# A nanobody against the anti-adapter protein IraM

The target was the anti-adapter protein IraM from Leclercia, or possibly one domain of it. The site consisted of its N-terminal strand and several neighbouring strands and loops, which offered both hydrophobic side chains and exposed backbone.

Target sequence: MYWVVENRMVCPRTGTIFIHVLTVKNLRLIIWYKGDYFISTGSVLITSPFGIAVDGTLRKLHILRTFPYNATFWSSFVANSGCPGNDGTLVTRCKHHPDCVFALCPYGAIAS

Starting nanobody: DVQLVESGGGLVQAGGSLRLSCAASGFTVGDSDMYWGRQAPGKGREWVSGIVAELGRTAYAKSVKGRFTISRDNAKNTLYLQMNNLKPEDTALYYCARRTGIFGFYAYWGQGTQVTVSS

Backbone model:
């Protein structure tokens, strides 16, 4: 199944990632996963019985759950996540240390 | 009645080439998401390549990218895998598959064709 990544966000407390994906048939899905690959907005996904190919290459992703996209859930999560990368306010330094379990920031910020 | 029949496997020396075929019946290959997978002795099934119905977009496992090419011939209702520069680690039973779920995580598999690459 072919999908395009519309948006992404992190759960800083669990070290997990949400992506909002769209197919040409106007299906919208959230894929919740754990892995060391932060899938970019605009990436092309092919779902398969073996996992997800990202931009033509299979990536090692642990899929936790998939569920229908809900805009209210997405907006509420962004607002309450405590991660400035999720709402687009993150700069090169991040002060959100106490509740973030990512060893390396998925958005590329440096701990301050 | 869905049927997938793989052919074109055999014994080949390292560096050689093979072309696998998957003849399909009971559905239209060009309208389906199709895959090649493989299983080496004592190992789990591994994804090799996929082609989606929409725009014919393709994807490959990292280990085969640049050496293998997935394609289809809608007039013959057949899926192909061109395998070049074969290596001993490519030795496996190769399966074609058709997507069966709406999100692309499930498939119907053929019985497979054996590829053996000797050094």
């Amino acid at each position: 199944m072919y999908w395009v990544v519309e948006n992404r966000m992190v759960c800083p407390r669990t070290g997990t990632i949400f992506i909002h994906v769209l197919t040409v048939k106007n299906l919208r899905l959230i894929i919740w996963y754990k892995g060391d690959y932060f899938i970019s907005t605009g990436s092309v996904l092919i779902t398969s019985p073996f996992g997800i190919a990202v931009d033509g290459t299979l990536r090692k992703l642990h899929i936790l759950r998939t569920f229908p996209y809900n805009a209210t859930f997405w907006s509420s999560f962004v607002a309450n996540s405590g991660c400035p990368g999720n709402d687009g306010t993150l700069v090169t330094r991040c002060k959100h240390h106490p509740d973030c379990v990512f060893a390396l920031c998925p958005y590329g910020a440096i701990a301050s | 009645d869905v049927q997938l029949v793989e052919s074109g496997g055999g014994l080949v020396q390292a560096g050689g080439s093979l072309r696998l075929s998957c003849a399909a019946s009971g559905f239209t290959v060009g309208d389906s998401d199709m895959y090649w997978g493989r299983q080496a002795p004592g190992k789990g099934r591994e994804w090799v390549s996929g082609i989606v119905a929409e725009l014919g977009r393709t994807a490959y496992a990292k280990s085969v990218k640049g050496r293998f090419t997935i394609s289809r011939d809608n007039a013959k209702n057949t899926l192909y895998l061109q395998m070049n520069n074969l290596k001993p680690e490519d030795t496996a039973l190769y399966y074609c598959a058709r997507r069966t779920g709406i999100f692309g995580f499930y498939a119907y598999w053929g019985q497979g064709t054996q590829v053996t690459v000797s050094s």

Residues are numbered sequentially along each chain, not by an antibody scheme. Nothing here was measured: the structures were predicted, and every statement about binding was inferred from them.

In the starting model, the nanobody's CDR3 lay along target T47, S48 and P49, while framework W47 and W109 met target F50. CDR1 hydrogen-bonded to the backbone of target M1 and T47, and CDR2 covered target Y2. Each variant was built on the working design, the best at that point, and compared with it.

## CDR3 and its neighbours along the target backbone

T58V in CDR2 with G104R in CDR3 was predicted to impair binding. Binder T58 had only grazed target I46 and G56, whereas G104 had made a main-chain hydrogen bond with target S48. The variant could not be placed reliably. Arginine may have crowded that close backbone approach, though the two substitutions were not separated.

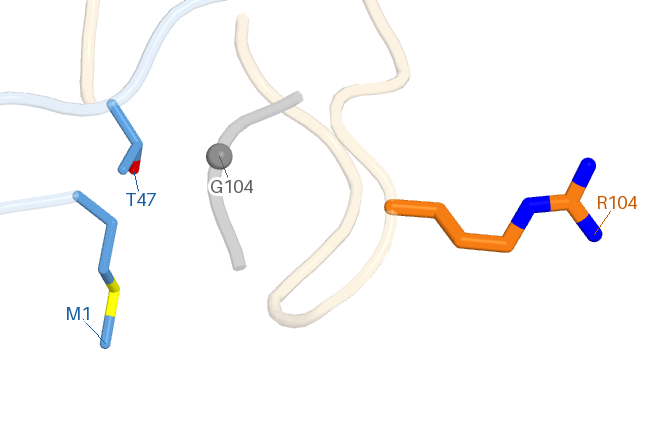
G104R is laid onto the earlier design's pose near target M1 and T47, with the old side chain gray, the new one orange and target residues blue. In every panel, a dashed line is a polar contact in that particular model; some don't hold up in repeat predictions, and the text doesn't count them.

F105L, in CDR3, ranked worse. The phenylalanine had rested against target T47 and I52, and with leucine no dependable pose emerged. Since leucine is also hydrophobic, the ring's size or flat shape probably mattered.

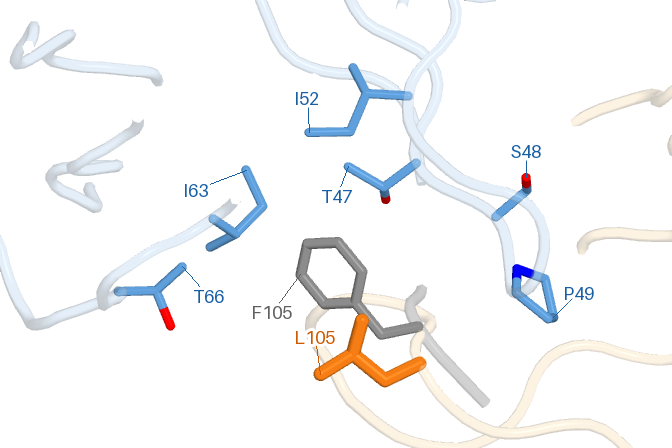
F105L is shown with target T47, S48, P49, I52, I63 and T66.

F105T also came out behind in the prediction. A short, partly polar side chain replaced the ring that had lain on target T47 and I52, and the docking was again uncertain. Threonine presumably could not cover the same surface.

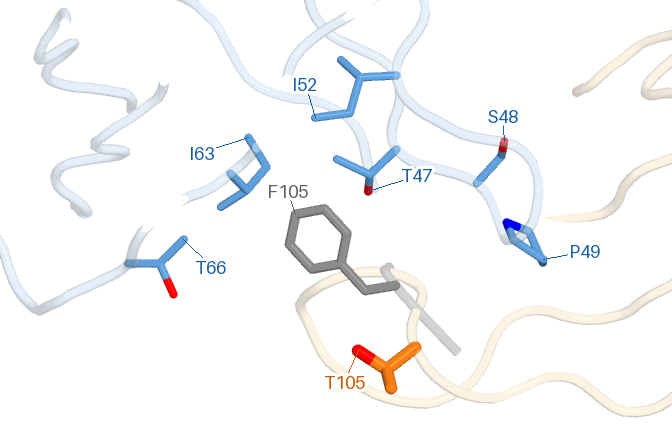
F105T is shown among target residues including T47, I52 and I63.

D33L in CDR1 with A107F in CDR3 was predicted to be deleterious. Binder D33 had hydrogen-bonded to the backbone of target M1, and A107 had touched target P49. Leucine's side chain cannot make that bond, and phenylalanine needs much more room than alanine. Without a credible pose, either could have been responsible.

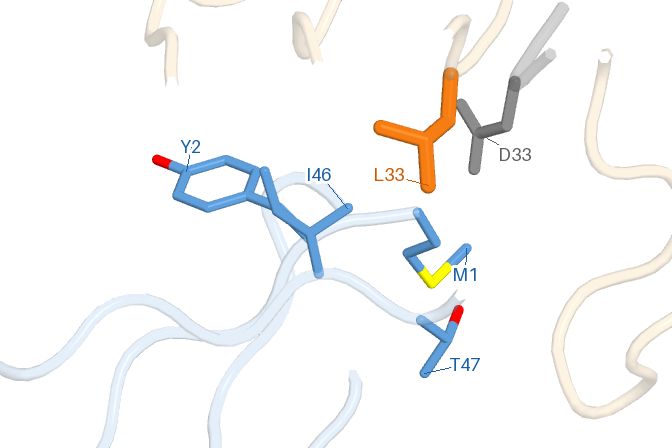
D33L is shown beside target M1, Y2, I46 and T47.

The pair D33N and G104S ranked worse than the starting design. The original residues had bonded to the backbone of target M1 and S48, respectively, and the variant had no trustworthy pose. Removing the aspartate's charge or restricting the glycine's flexibility may have been enough to disturb this region.

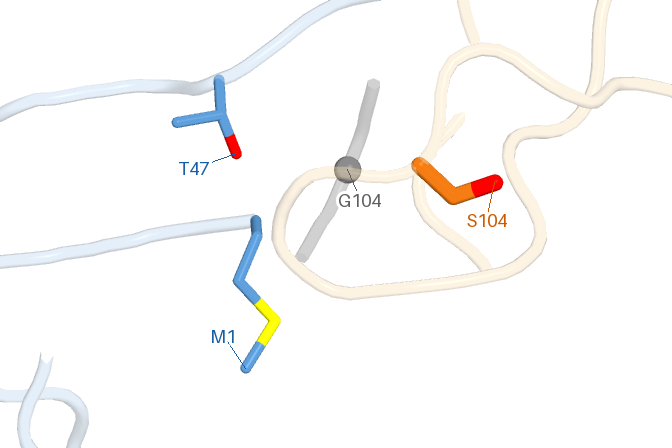
G104S is laid onto the earlier design's pose near target M1 and T47.

## CDR2 at the N-terminal strand

R57W was predicted to be damaging. This CDR2 arginine had both lain against target Y2 and hydrogen-bonded to it. Tryptophan left the complex poorly defined, perhaps because a rigid indole could not reproduce the reach of a long, flexible, charged side chain.

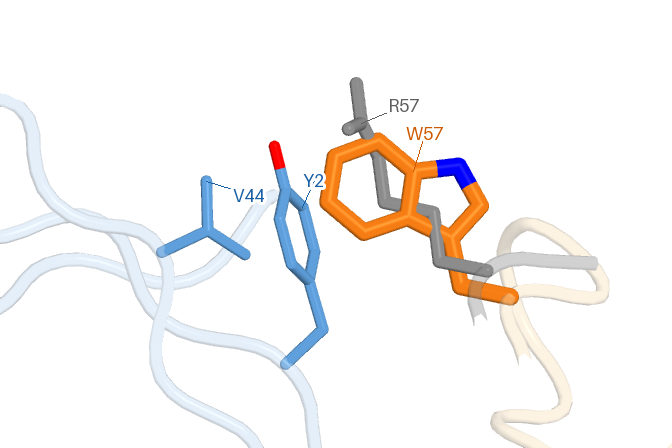
R57W is shown with target Y2 and V44.

## CDR1 and CDR3 around target P49

R99A with F103L, both in CDR3, was predicted to improve binding, and this variant became the working design. Binder R99 had scarcely reached target M1, while the alanine sat against target P49, a reasonable nonpolar match. Binder F103 had contacted target W3 and L29; the leucine met target T66 and kept the main-chain hydrogen bond to target T47.

Elsewhere, binder Y35 gained a bond to the backbone of target M1 and contact with I46, and binder W47 reached target G56. Binder V52 left target I46, binder A59 left target G56, and binder R57 lost its hydrogen bond to target Y2. This suggested a resettling of the interface, which could not be credited to either substitution alone.

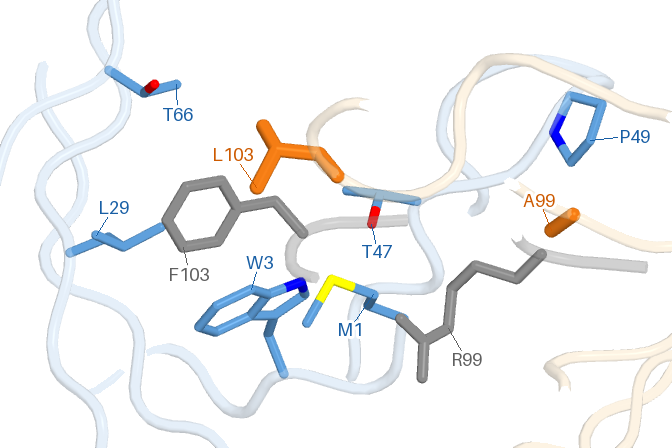
F103L and R99A are shown with target M1, W3, L29, T47, P49 and T66.

Y35T in CDR1 with F105W came out behind in the prediction. Binder Y35 had bonded to the backbone of target M1 and T47 and lain against I46, S48, P49 and F50, while binder F105 had covered target T47, I52 and I63. No reliable pose remained. Threonine may have left a gap, or tryptophan may have been too large.

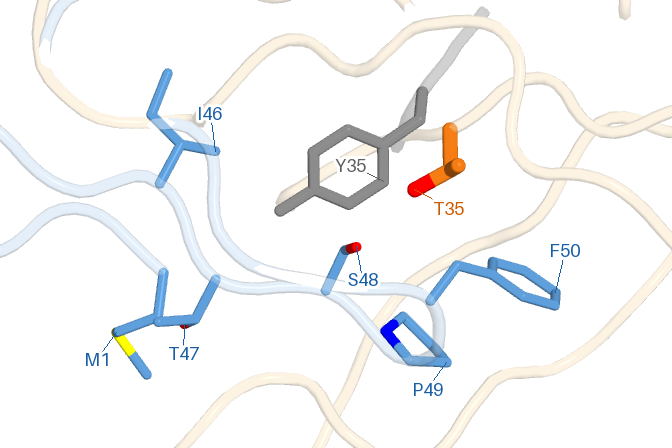
Y35T is shown with target M1 and the stretch from I46 to F50.

Y35H, combined with Y106D in CDR3, ranked better, and both were carried forward. The histidine retained contact with target S48 and F50 but lacked the tyrosine's hydrogen bonds, and framework R45 lost contact with target F50. Binder position 106 only brushed target P49 before and after. The contacts did not explain the gain.

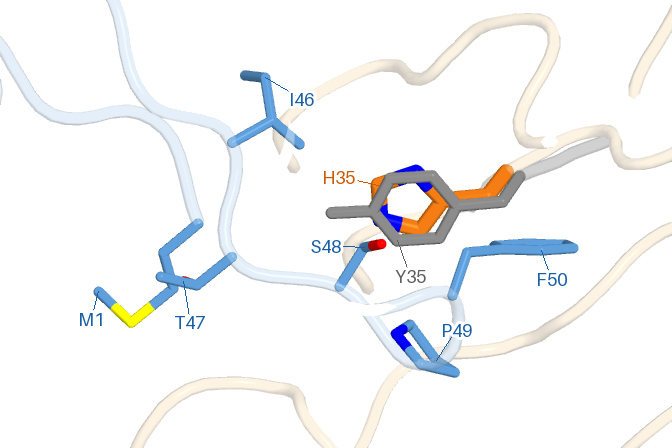
Y35H is shown with target M1, I46, T47, S48, P49 and F50.

## CDR2 and CDR3 across the site

R57G with G104T was predicted to impair binding. The new glycine gave up the arginine's contact with target Y2. Binder G104 by now only skimmed target T47 to P49, whereas threonine touched target M1 and hydrogen-bonded to M1 and T47. Those additions apparently did not offset losing the arginine, or threonine carried a conformational cost of its own.

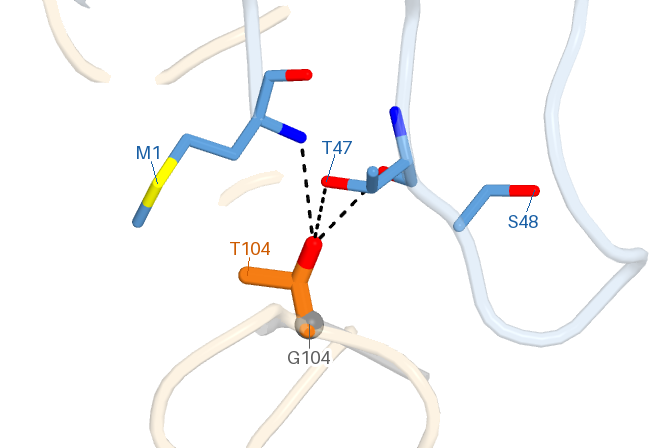
G104T is shown next to target M1, T47 and S48.

A53S, in the binder's CDR2, was predicted to be neutral and was not kept. Neither side chain made a persistent contact with the target, so the added hydroxyl probably had little to act on.

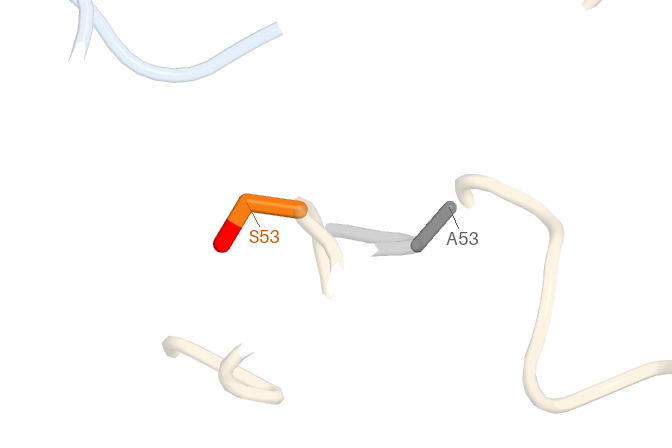
Binder A53S is shown, with no target residue close enough to be drawn.

V52L with R57D, both in CDR2, ranked worse. Leucine kept the valine's contact with target Y2 and added M1, but aspartate lost the arginine's hold on Y2. At target F50, binder R45 came into contact and Y95 dropped out. Losing R57 was a plausible cause, since every variant replacing it fell behind, although this pair did not isolate it.

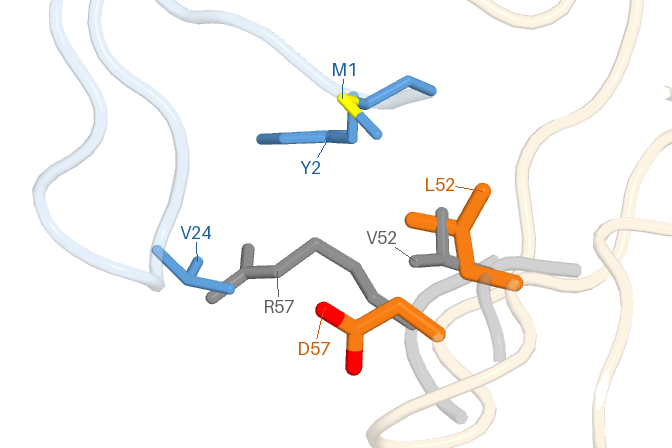
V52L and R57D are shown with target M1, Y2 and V24.

E54D in CDR2 was predicted to be tolerated, ranking about level with the working design, which stayed unchanged. The glutamate had leaned on target K25 and formed a salt bridge with it; the shorter aspartate touched target V24 and K25 without the bridge. That ion pair seemed to contribute little, or the added contact compensated for it.

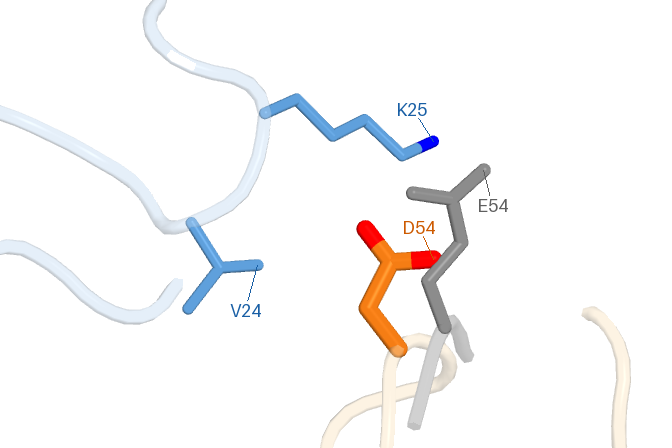
E54D is shown beside target V24 and K25.

Together, A99I and G104D in CDR3 were predicted to be deleterious. Isoleucine extended the alanine's contact with target P49 to S48, while aspartate lost even the glycine's glancing contact. Binder H35 traded target F50 for P49 and a bond to the T47 backbone, and binder R45 reached F50, but binder L103 lost its main-chain bond to target T47. All variants replacing G104 fell behind, suggesting that the loop favored glycine, though each carried a second substitution.

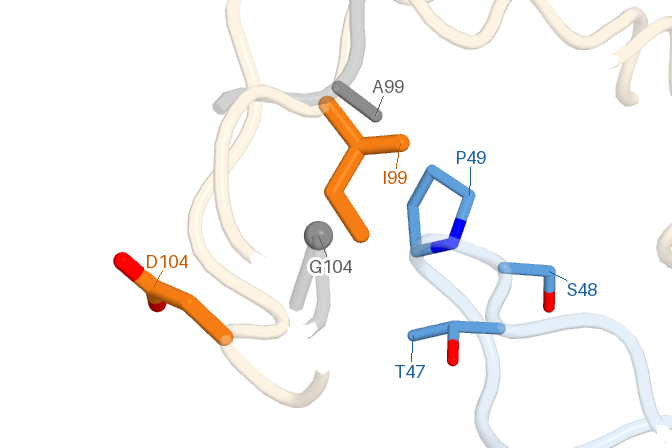
A99I and G104D are shown with target T47, S48 and P49.

V52F in CDR2 came out far ahead in the prediction and became the working design. Where valine had touched only target Y2, phenylalanine spanned M1, Y2 and I46. Binder R45 gained target F50 and binder R57 gained target V24, while binder L103 left target T66. The ring probably filled a hydrophobic space between the target's strands; the earlier leucine had not reached I46.

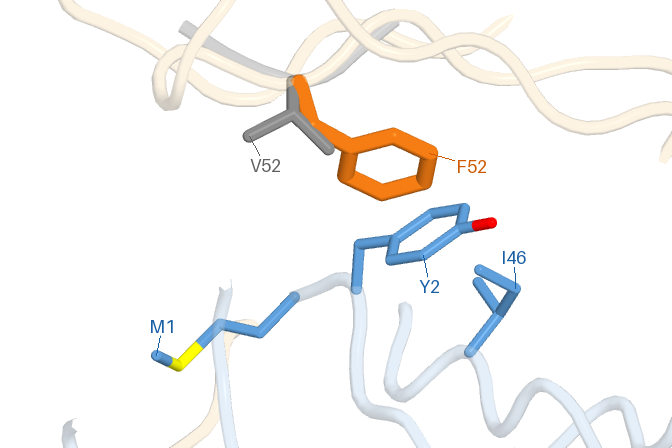
V52F is shown with target M1, Y2 and I46.

F105S with A107V, both in CDR3, ranked far worse. Serine lost the ring's contacts with target T47, I52 and I63, whereas valine stayed on target P49 as alanine had. Contact with target W3 and the main-chain bond to target T47 passed from binder L103 to I102, as though the loop had slipped. Removing the ring was the likelier cause, given the earlier single substitutions of F105.

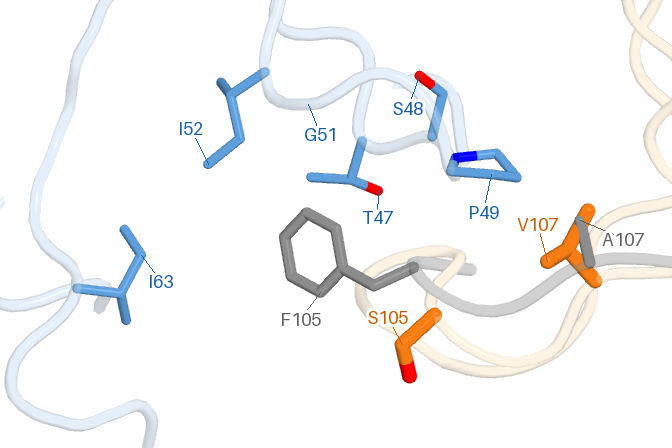
F105S and A107V are shown with target T47, S48, P49, G51, I52 and I63.

## The interface as a whole

The best design was the V52F variant, which also carried Y35H, R99A, F103L and Y106D. It ranked far better than the start, and its interface was predicted with moderate confidence.

Final nanobody: DVQLVESGGGLVQAGGSLRLSCAASGFTVGDSDMHWGRQAPGKGREWVSGIFAELGRTAYAKSVKGRFTISRDNAKNTLYLQMNNLKPEDTALYYCARATGILGFDAYWGQGTQVTVSS

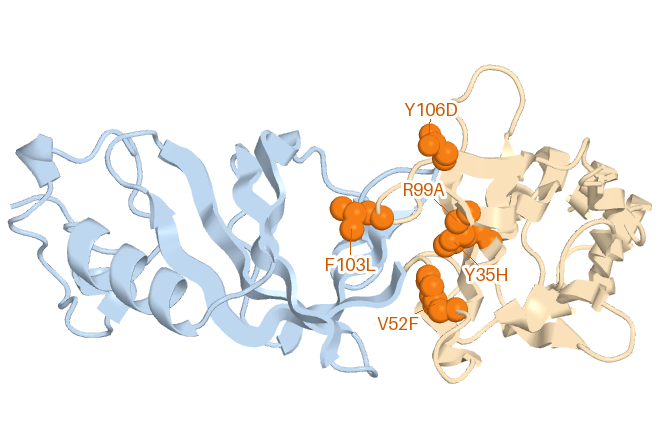
The final complex is shown with the target pale blue, the binder pale orange and the side chains that differ from the start as orange spheres.

The predictions favored aromatic cover of the target's hydrophobic patches. The clearest evidence was for phenylalanine at binder position 52, over target M1, Y2 and I46, and at binder position 105, over target T47, I52 and I63. Around target P49 and F50, the preferred model placed binder H35, the small A99 and A107, and the untested framework residues R45, W47, Y95 and W109.

They also favored keeping binder R57 against target Y2, with binder D33 bonded to the M1 backbone, the main chain of binder L103 bonded to target T47, and glycine at 104, although support for these last three came only from paired substitutions. Binder positions 53 and 54 accepted conservative changes. The changes to avoid, by these predictions, were shrinking F105, replacing R57 and, more tentatively, altering D33 or giving position 104 a side chain.